Shaping a minibinder for a Clostridium response regulator receiver protein

The starting design is a 73-residue helical minibinder that lays its third helix across the strands of its target, a response regulator receiver protein from Clostridium. The structures and outcomes described here are computed predictions that no measurement has verified.

Target sequence: MKIRIIENPSIQEIEIHILCKENNEYIKKLTEYFTEKQITITGKIENEYVKIFLSDIYYFECVDNRTYIYCEKDVYQSNMKLYKLEEKLSGTKFTRINKSCIMNIKKLEKVKSQINGRLLATLYNGEKLIINRSYVADVKRKLEV

Starting binder sequence: GSDEAEKQIKELAKMIQEFANSPLSPKEAEAAYDEIVEEIYQAMKENKDDDKIIIKLAKLRRRLRLVFYRILA

Modelled complex:
Amino acid sequence: MKIRIIENPSIQEIEIHILCKENNEYIKKLTEYFTEKQITITGKIENEYVKIFLSDIYYFECVDNRTYIYCEKDVYQSNMKLYKLEEKLSGTKFTRINKSCIMNIKKLEKVKSQINGRLLATLYNGEKLIINRSYVADVKRKLEV
Amino acid sequence: GSDEAEKQIKELAKMIQEFANSPLSPKEAEAAYDEIVEEIYQAMKENKDDDKIIIKLAKLRRRLRLVFYRILA
Repeated sequence: MKIRIIENPSIQEIEIHILCKENNEYIKKLTEYFTEKQITITGKIENEYVKIFLSDIYYFECVDNRTYIYCEKDVYQSNMKLYKLEEKLSGTKFTRINKSCIMNIKKLEKVKSQINGRLLATLYNGEKLIINRSYVADVKRKLEV
Repeated sequence: GSDEAEKQIKELAKMIQEFANSPLSPKEAEAAYDEIVEEIYQAMKENKDDDKIIIKLAKLRRRLRLVFYRILA
């Protein structure tokens, strides 16, 4: 891989130009890395709004019609419904794992088979979440990619 | 008020700690977990307009889940 850095003081934001023979799976993974680092979700805590990078988020969970953002230790509220979050996070490593939860596959340490076709997910912070049967195929697909 | 909600949070935290320390069968652990989860949900409904209390309750629910799966392990 050949890397060239061009300094231009008039640039407003970093540009990444990839010259390649084919936009294959390797190139898509590379661009996913850069795009995911830039995406933020607005969270709410104590009447303040904060921008939260996707890389800090372990999962989203809806409880009683309210969406919560779970980071390693901190929790925030979100004004977005899960279906809107799914749309916004399309193409990322975030995926729905059950009716109430969207999980960040980059935070997934391991999975264990459970009864009734479910998986028990263990996240890097030790938390455990249930992947329901109907979502297992989607999770496995994102693990391989 | 807020004092009542903070007292409720302390009671729920104590229940979770006692749950963590109890030698329960899997069936007993499921029943206790369901009971505490319901109390947290009720507290969330009662305090829906107090963002500080709601976040504390979400953190308690998060801890309860961690304890439950540790018991089942």

The binder's Ile54, Ile55 and Ala58 rest on the target's Tyr68, while its Arg61, Arg62 and Arg65 meet target glutamates and its Tyr69 lies farther along the helix. Helix 2 and the following loop also touch the target. This design is the first running best, and every substitution is in the binder.

1. Problem: If Arg62→Asn and Leu66→Arg were the only differences from the running best, would predicted binding remain the same? Solution: No, it would fall sharply, leaving no reliable pose. Both sit in helix 3. Leu66 only grazes the target, but Arg62 lies against the target's Tyr70, forms a salt bridge with Glu127 and hydrogen-bonds to the backbone of Cys71, Glu72 and Lys73. Short, neutral asparagine probably cannot do all this.

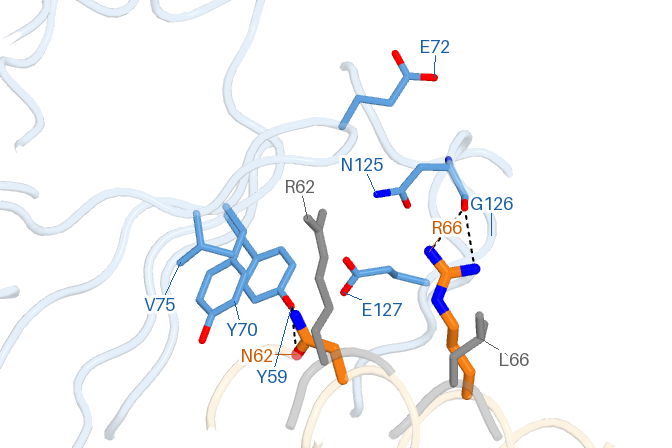
Arg62→Asn and Leu66→Arg near the target's Tyr70, Glu72 and Glu127, with old side chains gray, new ones orange and target residues blue. The close-ups each come from a single predicted structure, whose polar contacts are dashed; the discussion ignores those that don't recur across predictions.

2. Problem: What would you expect if Lys52→Ile and Leu66→Tyr were applied to the binder? Solution: Expect weaker binding. Both helix 3 positions go from glancing contact to packing, Ile52 against the target's Glu46 and Tyr66 against its Gly126. Binder Arg65 also gains a hydrogen bond to target Tyr59, so the contacts do not explain the decline.

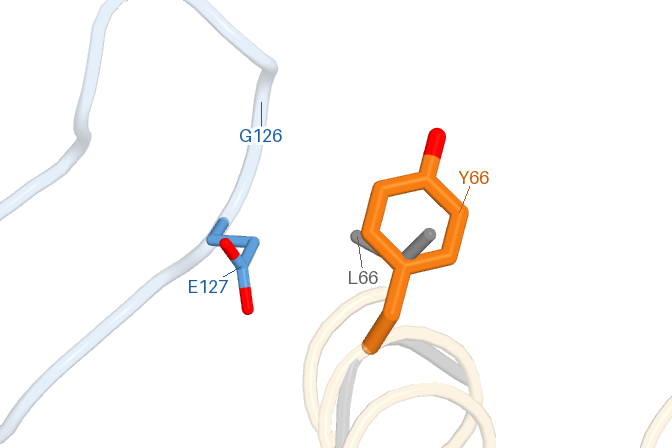
Leu66→Tyr beside the target's Gly126 and Glu127.

3. Problem: Is the mutant with Arg65→Glu and Tyr69→His predicted to improve on the running best? Solution: No, it is a large step backward, with no trustworthy placement. In helix 3, Arg65 pairs with the target's Glu61 and touches Leu129, while Tyr69 covers the target's Leu120, Lys128 and Ile130. Glutamate would likely repel Glu61, and histidine offers less nonpolar surface.

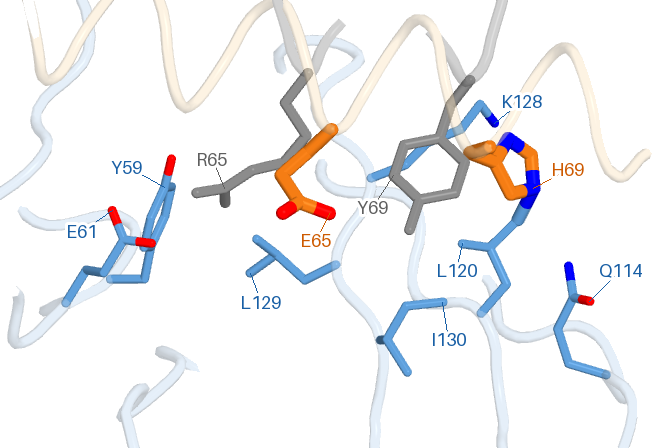
Arg65→Glu and Tyr69→His near the target's Glu61, Leu120, Lys128 and Ile130.

4. Problem: What do Asp49→Ala and Arg65→Gln do to the modelled interaction? Solution: They loosen it greatly, and the binder finds no convincing position. Asp49, in the loop, only brushes the target's Arg66. The likelier cause is at position 65, where glutamine is polar but lacks the charge to form a salt bridge with target Glu61.

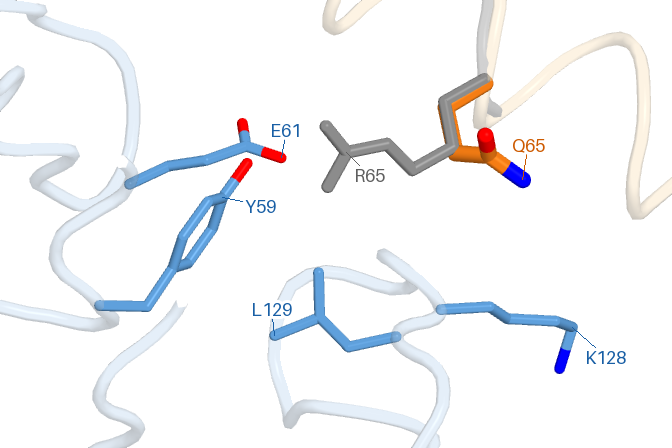
Arg65→Gln, laid onto the earlier design's pose, near the target's Tyr59 and Glu61.

5. Problem: With only Lys48→Asn and Arg61→Lys changed, would predicted binding hold steady? Solution: No, it would drop a long way. Yet loop residue 48 keeps its backbone hydrogen bond to the target's Arg66, and Lys61 in helix 3 keeps the salt bridge to the target's Glu61. Arginine's broad, flat tip may suit this spot better, but the contacts leave the loss unexplained.

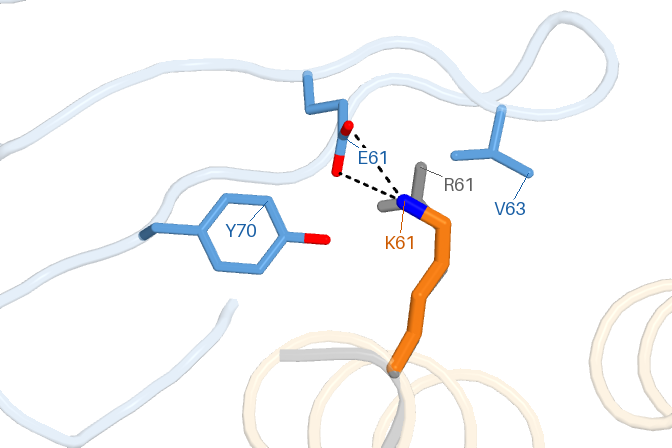
Arg61→Lys beside the target's Glu61, Val63 and Tyr70.

6. Problem: What would you expect from Lys45→Tyr with Arg65→Tyr? Solution: Expect much weaker binding, with no dependable pose. Lys45, in helix 2, hardly reaches the target's Asp64. At position 65, a neutral ring cannot replace the charge pairing with target Glu61, which plausibly matters more.

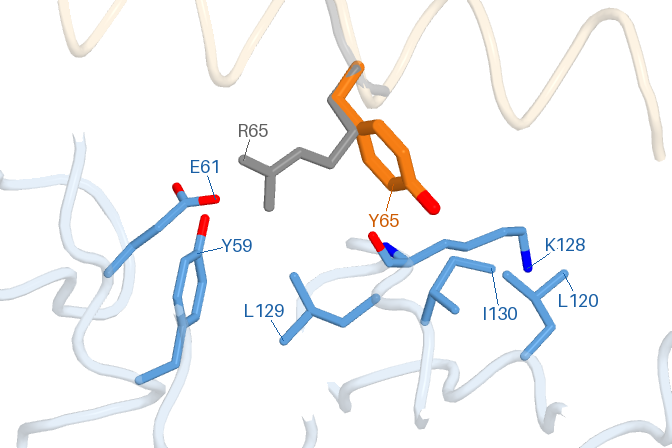
Arg65→Tyr, laid onto the earlier design's pose, near the target's Tyr59, Glu61 and Leu129.

7. Problem: Is the mutant carrying Lys48→Leu and Arg62→Lys a predicted improvement? Solution: No, it is far worse, and its placement is uncertain. Residue 48 bonds to the target's Arg66 through its backbone, which leucine could also do. Lys62 keeps the positive charge, but probably cannot reproduce arginine's spread of bonds to the target's Glu127 and nearby loop backbone.

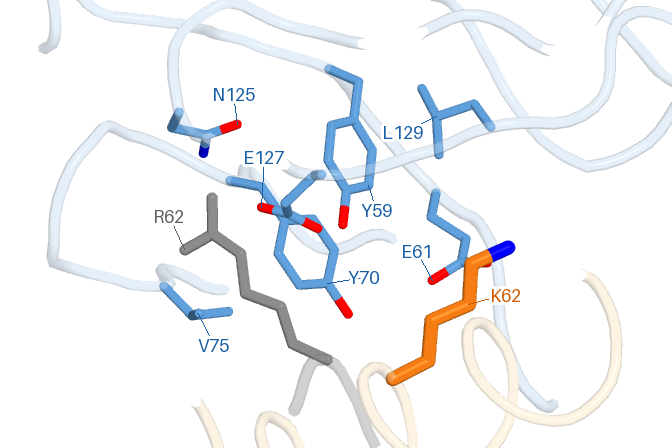
Arg62→Lys near the target's Tyr70, Val75 and Glu127.

8. Problem: Say what Ile54→Met and Arg62→Asp do to the computed interaction. Solution: They loosen it severely, and no credible pose emerges. Methionine could plausibly take over Ile54's contact with the target's Tyr68. Aspartate, however, is short and brings negative charge toward the target's Glu127, making it the stronger suspect.

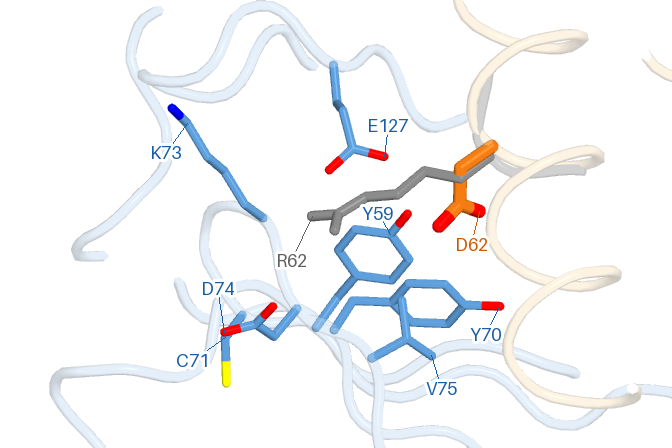
Arg62→Asp, laid onto the earlier design's pose, near the target's Tyr70, Cys71 and Glu127.

9. Problem: If Tyr41→Met and Lys48→Asp were the only differences, would predicted binding remain the same? Solution: No, it would increase. In helix 2, flexible Met41 keeps tyrosine's contact with the target's Val63 and adds Asp64. Asp48 retains the backbone bond to target Arg66 and adds a salt bridge to it, replacing a like charge with an opposite one. Binder Ile54 also reaches that arginine, while binder Arg65 leaves target Leu129. Either substitution could account for the gain, and both enter the running best.

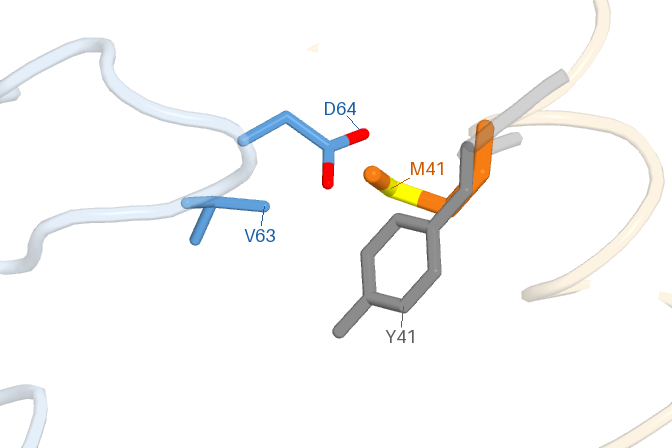
Tyr41→Met beside the target's Val63 and Asp64.

10. Problem: What would you expect if Met41→Asn and Arg61→Tyr were applied? Solution: Expect far weaker binding, without a reliable pose. Both original residues touch the target's Val63, and Arg61 also pairs with its Glu61. Polar asparagine likely suits the valine poorly, and tyrosine gives up the charge.

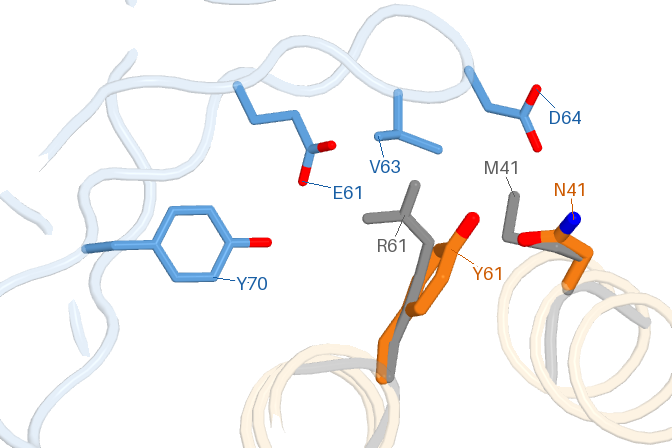
Met41→Asn and Arg61→Tyr, laid onto the earlier design's pose, near the target's Glu61, Val63 and Asp64.

11. Problem: Is the mutant with Ile55→Leu and Ala58→Ile predicted to beat the running best? Solution: Yes, it is an improvement. In helix 3, residue 55 keeps the target's Val75 and trades Tyr76 and Gln77 for Ile45 and Tyr68. Where Ala58 reached only the target's Tyr68, Ile58 also meets Val63 and Tyr70. Binder Met44 now touches target Val63 and binder Arg65 hydrogen-bonds to target Tyr59, although Asp48 loses its salt bridge. Fuller coverage of this nonpolar patch probably explains the gain, and both substitutions carry forward.

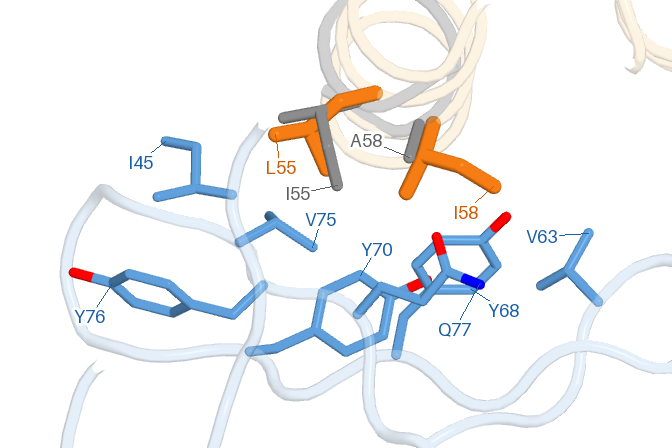
Ile55→Leu and Ala58→Ile among the target's Ile45, Val63, Tyr68, Tyr70 and Val75.

12. Problem: What do Leu55→Lys and Arg65→Val do to the predicted interaction? Solution: They loosen it greatly, and the binder shifts to another pose. Lys55 leaves the nonpolar patch and lands near the target's Arg118, a like charge. Val65 gives up the target's Tyr59 and Glu61 and settles on Tyr68 and Val75. The swap of charged and nonpolar positions seems to break the helix's match to the surface.

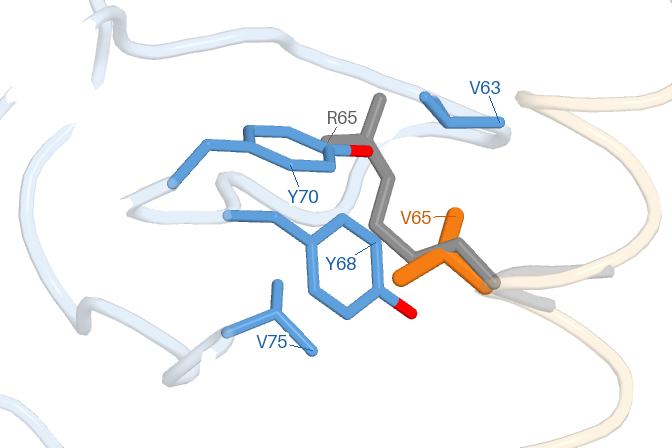
Arg65→Val, with the old binder laid onto the new pose, near the target's Tyr68 and Val75.

13. Problem: With only Leu12→Ile and Leu66→Lys changed, would predicted binding remain the same? Solution: Yes, roughly. Position 12, in helix 1, has no lasting target contact either way. Lys66 leans on the target's Glu127 as leucine does, without forming a salt bridge. Neither substitution is kept.

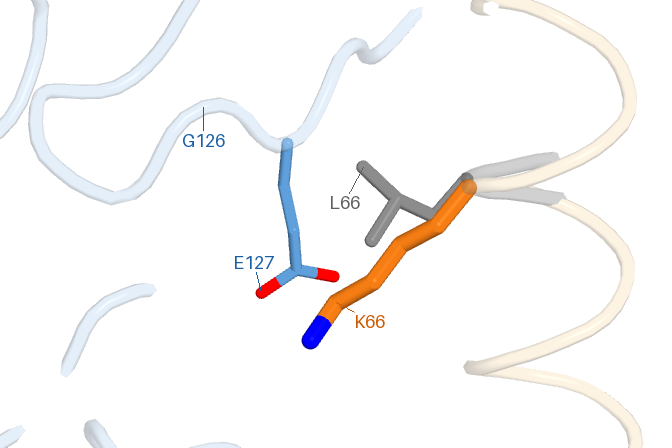
Leu66→Lys beside the target's Gly126 and Glu127.

14. Problem: What would you expect from Met41→His with Tyr69→Ala? Solution: Expect weaker binding. His41 loses the target's Val63 and only skims Asp64, while Ala69 keeps the target's Lys128 but loses Leu120. The salt bridge from binder Asp51 to target Lys44 also disappears. Thinner packing at both ends of the interface is a likely cause.

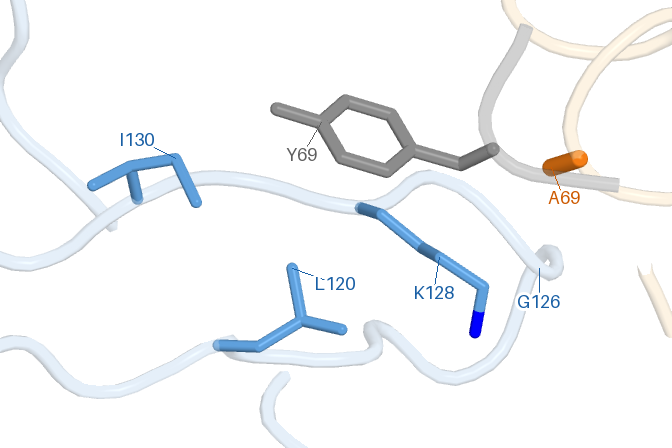
Tyr69→Ala near the target's Leu120, Lys128 and Ile130.

15. Problem: Is the mutant with Arg62→Ser and Arg65→Met a predicted improvement? Solution: No, it is a major step backward, with no convincing placement. Neither new side chain is charged, so the salt bridges to the target's Glu127 and Glu61 presumably go together. Methionine is long, but is a poor stand-in for Arg65's hydrogen bond to target Tyr59.

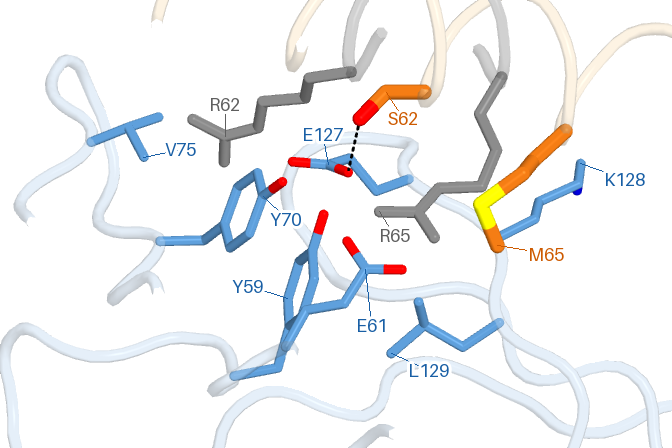
Arg62→Ser and Arg65→Met near the target's Tyr59, Glu61, Tyr70 and Glu127.

16. Problem: Say what Asp48→Ser and Arg61→Tyr do to the modelled interaction. Solution: They loosen it. Ser48 preserves the backbone bond to the target's Arg66. Tyr61 still touches the target's Val63 but has no salt bridge to Glu61, the likely cost. The pose survives, unlike in mutant 10, perhaps because Met41, Leu55 and Ile58 support it.

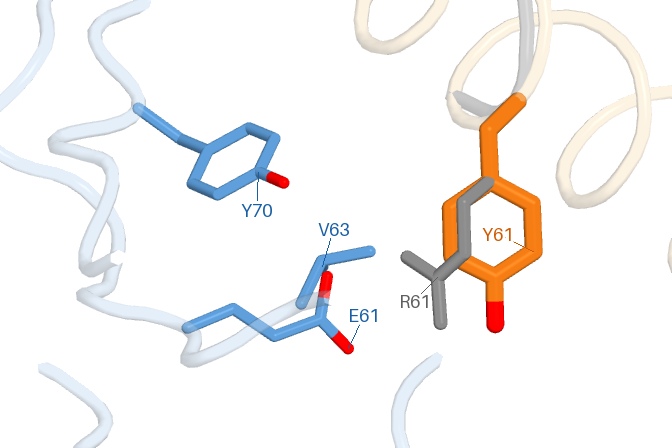
Arg61→Tyr beside the target's Glu61, Val63 and Tyr70.

17. Problem: If Arg61→Trp and Arg65→Gln were the only differences, would predicted binding remain the same? Solution: No, it would decrease steeply, leaving no trustworthy pose. These arginines both pair with the target's Glu61. Bulky tryptophan and neutral glutamine would probably leave that acid without a countercharge.

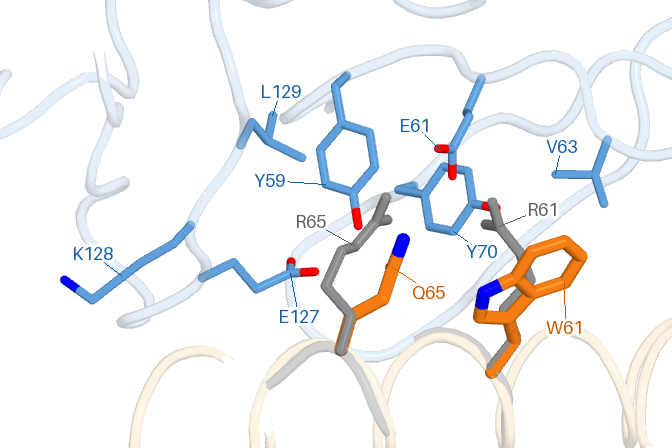
Arg61→Trp and Arg65→Gln, laid onto the earlier design's pose, near the target's Tyr59, Glu61 and Val63.

The best design overall is mutant 11, which carries Tyr41→Met, Lys48→Asp, Ile55→Leu and Ala58→Ile. It is predicted to bind far better than the starting design, with a confidently modelled interface.

Final binder sequence: GSDEAEKQIKELAKMIQEFANSPLSPKEAEAAYDEIVEEIMQAMKENDDDDKIILKLIKLRRRLRLVFYRILA

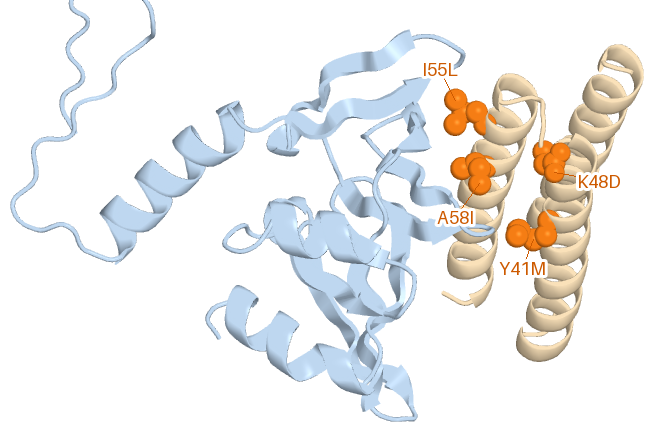
The final complex, with the target pale blue, the binder pale orange and the side chains that differ from the start as orange spheres.

The predictions favor a helix that offers this target nonpolar side chains followed by arginines. The binder's Ile54, Leu55 and Ile58, with Met41 and Met44 alongside, cover the patch formed by the target's Ile45, Val63, Tyr68, Tyr70 and Val75. Binder Arg61 and Arg65 pair with target Glu61, while binder Arg62 engages target Glu127, Tyr70 and the Cys71 backbone. At the edges, the favored design places Tyr69 on target Leu120, Asp51 against target Lys44 and the backbone of Asp48 against target Arg66.

Substitutions came in pairs, so individual roles remain inferences. Still, every mutant that replaces Arg61, Arg62 or Arg65 fares worse, even with lysine at 61 or 62. The predictions also discourage charge at binder position 55, polar residues at 41 and a smaller side chain at 69.